Interviewer: The target is the chaperone NapD from Gammaproteobacteria: MTQKYHRTPEYHVASLVASPILAQLDEVKAVITAVEGAEIHAVSDEGKIVFTVEGTGFKDLDKKIDIIRVHKSILNVSPVYHQVLDESGDDNAEEQYSEVAIKKNKE

The starting design is a 66-residue minibinder: GPRVRFVDRRGRERVVTVSHFPGVSERRAEIYLAILAALLEAGMRSPDSPEEARDSILRLAAAAAQ

Where do they meet?

Designer: The binder's first helix lies across the target's strands, against Tyr11, Ser15, Val17, His41, Val50, Val80 and Tyr81. Every structure and binding outcome here comes from computation rather than measurement.

Interviewer: What does Val7 to Arg do, in the binder's first strand?

Designer: It is predicted to be harmless, with no gain. Valine's contact with target Lys104 goes, and arginine finds no lasting partner. The binder shifts, losing a hydrogen bond to target Tyr11. The start remains the running best.

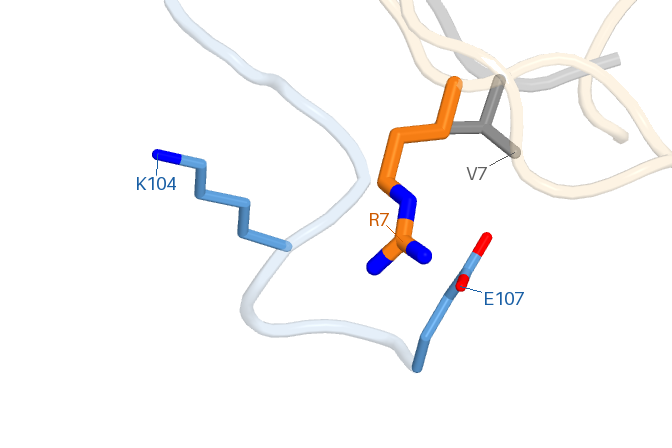
Val7 to Arg near target Lys104 and Glu107, with the old side chain gray, the new orange and target residues blue. Here and below, any dashes link polar atoms that lie close in one sampled model; the description keeps to bonds found in a majority of the models.

Interviewer: And Val7 to Arg together with Phe6 to Trp and Ala64 to Gln?

Designer: This step is predicted to strengthen binding. Neither new strand residue holds the target, but in the second helix Gln64 hydrogen-bonds to target His41 and the Ile40 backbone, where alanine had no steady contact. Binder Leu60 also settles against His41. No edit is isolated, and all three carry forward.

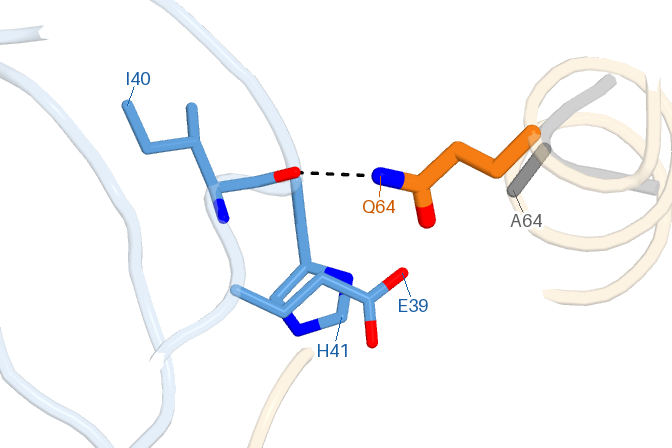
Ala64 to Gln beside target Glu39, Ile40 and His41.

Interviewer: What about Arg27 to Asp, Glu30 to Asp, Ala37 to Gly and Leu39 to Phe, along the first helix?

Designer: They are predicted to be very harmful, leaving no reliable placement. The original residues touch target Tyr11, Gln83, Leu85, Tyr81 and Val50. Aspartate and glycine may destabilize the helix that presents those contacts.

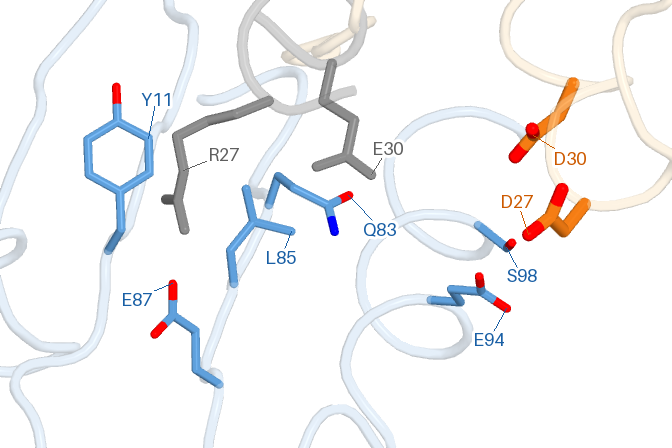
Glu30 to Asp and Arg27 to Asp, overlaid on the earlier pose near target Tyr11, Gln83 and Leu85.

Interviewer: Pro2 to Ile, Ala42 to Ile and Leu60 to Glu?

Designer: Binding is predicted to weaken greatly, and the docking becomes uncertain. Pro2 meets target Glu94, Ala42 target Val17, and Leu60 target His41. Crowding at Val17 or a charge replacing leucine could be responsible.

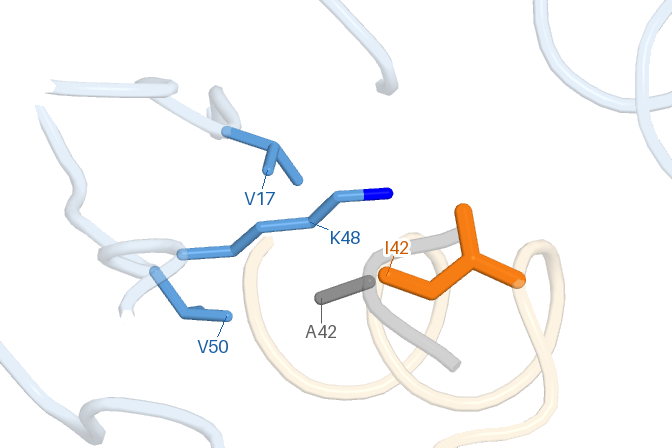
Ala42 to Ile, overlaid on the earlier pose near target Val17, Lys48 and Val50.

Interviewer: How about Arg27 to Asn, Leu33 to Phe, Ala38 to Ile and Gln64 to Leu?

Designer: That set is predicted to be very harmful, with no dependable pose. Ala38 sits against target Val80, where isoleucine may not fit, and leucine cannot make Gln64's side-chain hydrogen bonds. The other edits alter residues touching target Tyr11 and Tyr81, so the cause is unresolved.

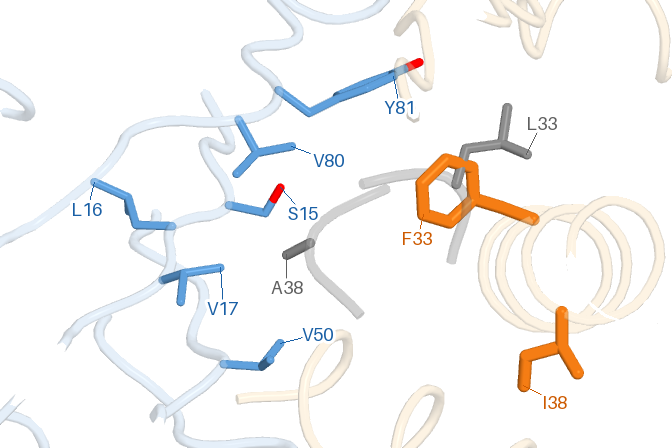
Ala38 to Ile and Leu33 to Phe, overlaid on the earlier pose near target Val50, Val80 and Tyr81.

Interviewer: Arg5 to Ala, Arg27 to Ile, Leu39 to Met and Leu60 to Thr?

Designer: Together they are predicted to weaken binding. Met39 and Thr60 keep their partners, but position 27 trades target Tyr11 for Leu85, and position 5 loses a backbone hydrogen bond to target Asn105. The binder shifts, and its Ala37 leaves target Tyr81.

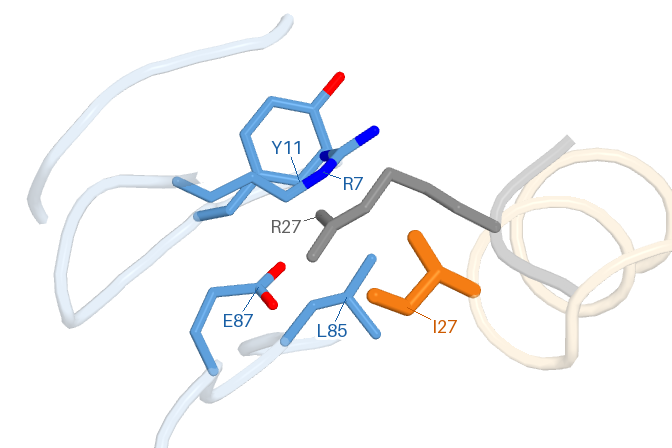
Arg27 to Ile near target Tyr11 and Leu85.

Interviewer: What follows from Glu30 to Tyr, Met44 to Val and Leu60 to Phe?

Designer: They are predicted to weaken binding sharply. All three keep their partners, and Tyr30 adds a hydrogen bond to target Asp91, while binder Gln64 loses one to target His41. These contacts do not explain so large a drop.

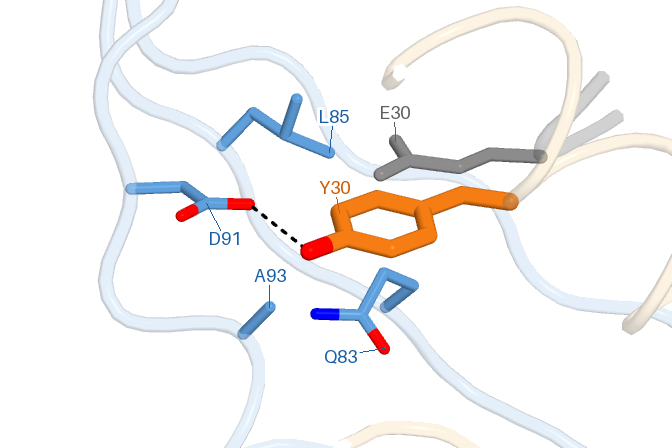
Glu30 to Tyr near target Gln83, Leu85 and Asp91.

Interviewer: Glu30 to Ile, Ala37 to Phe, Ala38 to Leu and Gln64 to Ile?

Designer: This step is predicted to be very harmful, and the binder cannot be placed reliably. The two alanines lie against target Tyr81 and Val80, so larger side chains may push the helix away. Gln64's hydrogen-bonding amide also goes.

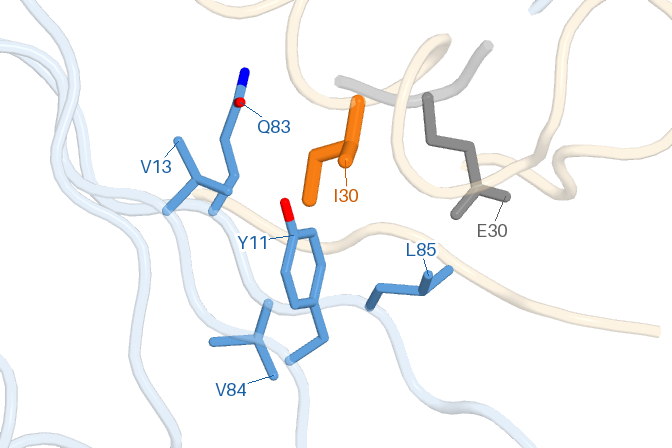
Glu30 to Ile near target Val13, Gln83 and Leu85.

Interviewer: And Arg5 to Tyr, Ile31 to Leu and Gln64 to His?

Designer: They are predicted to be harmless, and the running best stays. His64 hydrogen-bonds to target Glu39 instead of Ile40 and His41, and Leu31 meets target Thr52. Position 5 loses its backbone bond and binder Leu60 leaves His41, so gains and losses may cancel.

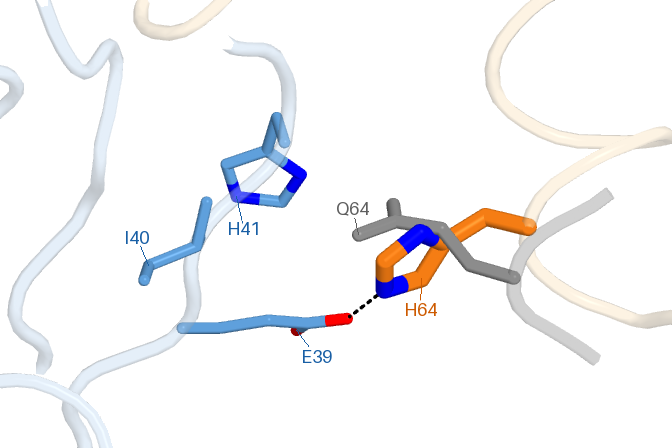
Gln64 to His beside target Glu39, Ile40 and His41.

Interviewer: What about Gln64 to Ser alone?

Designer: It is predicted to be harmful. Serine only grazes target Glu39 and seems too short to bond with Ile40 and His41. Binder Leu60 also loses its contact with His41.

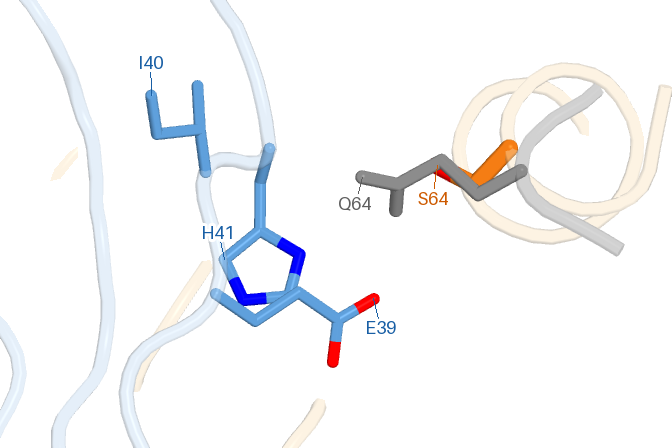
Gln64 to Ser beside target Glu39, Ile40 and His41.

Interviewer: And Gln64 to Arg?

Designer: Predicted binding is about unchanged, so glutamine stays. Arginine keeps a hydrogen bond to target His41 and exchanges the Ile40 bond for a salt bridge with Glu39. This position appears to accept several polar side chains with enough reach.

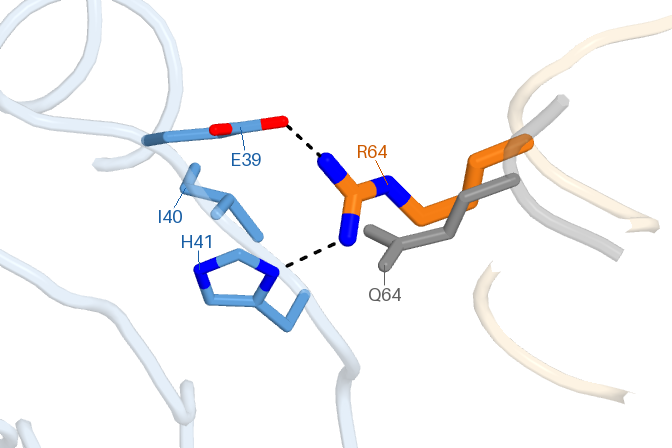
Gln64 to Arg beside target Glu39, Ile40 and His41.

Interviewer: What does Ala38 to Tyr do?

Designer: This edit is predicted to weaken binding severely, leaving no trustworthy pose. Alanine's methyl rests on target Val80, probably with no room for a ring. Similar crowding could have contributed when isoleucine and leucine appeared here.

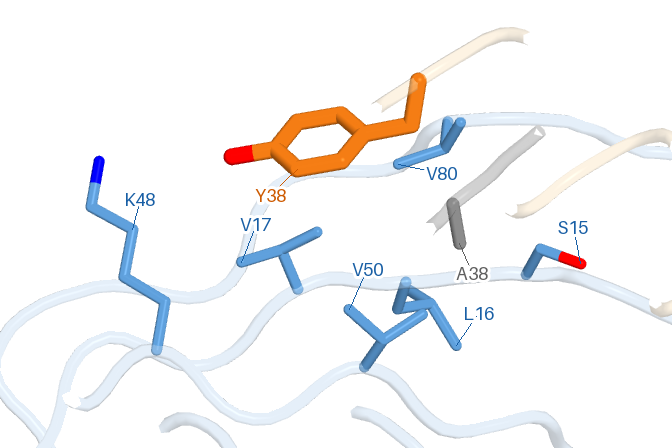
Ala38 to Tyr among target Ser15, Val17, Val50 and Val80.

Interviewer: Val4 to Ser, Arg5 to Leu, Ala34 to Glu and Glu41 to Asp?

Designer: The combination is predicted to be very harmful, with the placement unresolved. Ala34 touches target Tyr81 and makes a backbone hydrogen bond to Ser15, a close approach that glutamate may obstruct. Shortening Glu41 could also cost contact with target Val17 and Val80.

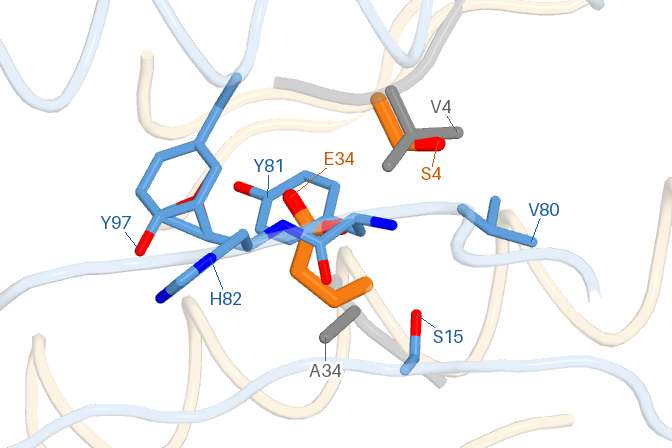
Ala34 to Glu and Val4 to Ser, overlaid on the earlier pose near target Ser15, Val80 and Tyr81.

Interviewer: How about Ile31 to Arg, in the first helix?

Designer: It is predicted to strengthen binding greatly, giving a new running best. Isoleucine only brushes target Val13 and Glu54, whereas arginine forms salt bridges with Glu39 and Glu54. Its long, positive side chain likely suits that acidic pair. As the binder shifts, its Glu26 reaches target Leu85 and its Glu30 bonds to target Tyr81, though Leu60 leaves target His41.

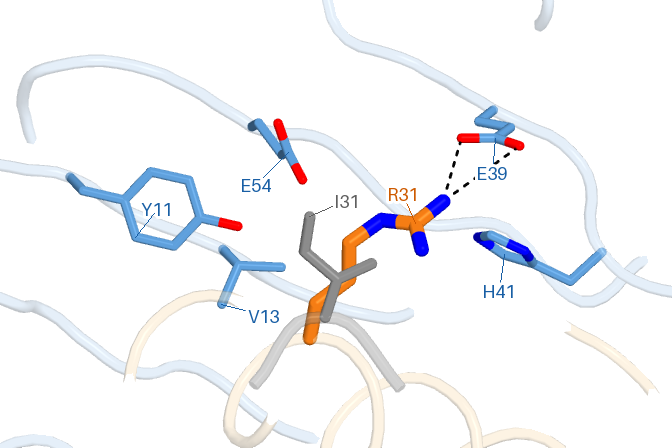
Ile31 to Arg near target Val13, Glu39 and Glu54.

Interviewer: Arg3 to Glu, Arg14 to Gln, Glu30 to Leu and Ser46 to Gln?

Designer: This step is predicted to be helpful, and all four edits carry forward. In the first strand, Glu3 makes a backbone hydrogen bond to target Tyr81, which arginine only skimmed. Leu30 keeps target Gln83 but gives up Leu85 and the Tyr81 bond. Positions 14 and 46 have no steady partner before or after, and the gain cannot be assigned to one edit.

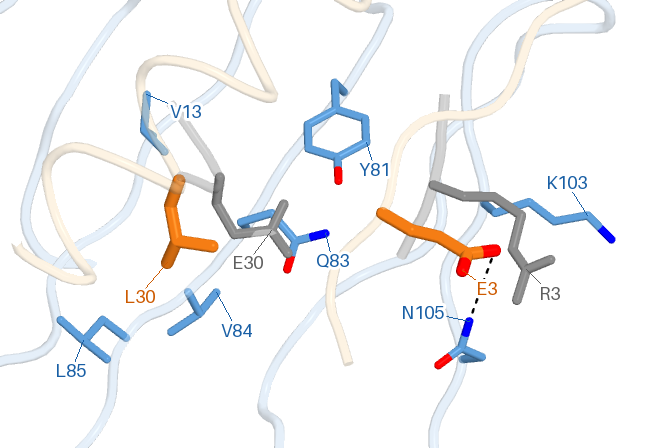
Glu30 to Leu and Arg3 to Glu near target Tyr81, Gln83 and Leu85.

Interviewer: And Ala38 to Glu?

Designer: It is predicted to be very harmful. Glutamate keeps alanine's partners, target Val50 and Val80, and adds hydrogen bonds to the Leu16 and Phe51 backbones. However, the binder shifts, and its Glu41 and Ala42 leave target Val17. Burying a larger, charged group probably costs more than the new bonds return.

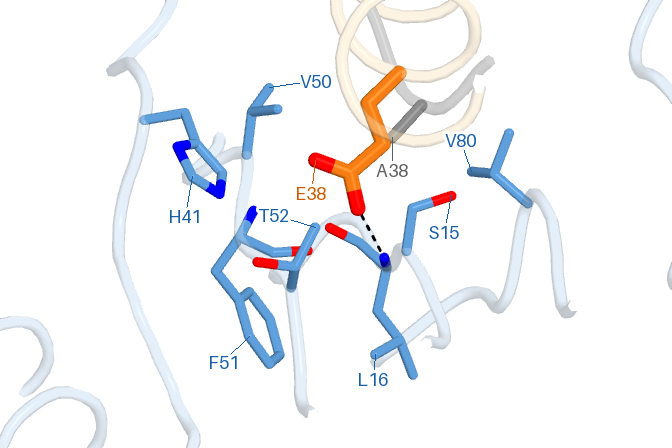
Ala38 to Glu among target Leu16, Val50, Phe51 and Val80.

Interviewer: Which design is best overall?

Designer: The one carrying Arg3 to Glu, Phe6 to Trp, Val7 to Arg, Arg14 to Gln, Glu30 to Leu, Ile31 to Arg, Ser46 to Gln and Ala64 to Gln. It is predicted to bind far better than the start, with a confidently modelled interface.

Its sequence is: GPEVRWRDRRGREQVVTVSHFPGVSERRALRYLAILAALLEAGMRQPDSPEEARDSILRLAAAQAQ

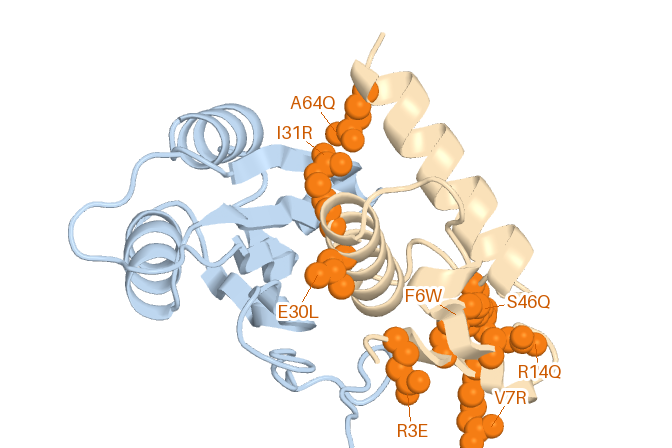
The final complex, with the target pale blue, the binder pale orange and side chains differing from the start as orange spheres.

Interviewer: So what does this target want from a binder?

Designer: The predictions favor a helix lying close against the target's strands, with alanine at binder position 38 and, less certainly, at 34, 37 and 42. They favor arginine at 31, pairing with target Glu39 and Glu54, and a polar side chain at 64 long enough to reach target His41 or Glu39. Around these, binder Leu33, Ile35 and Leu39 supply nonpolar contact with target Tyr81, His41 and Val50. The predictions argue against bulk or negative charge at 38, even when it adds contacts, and against shortening 64 to serine.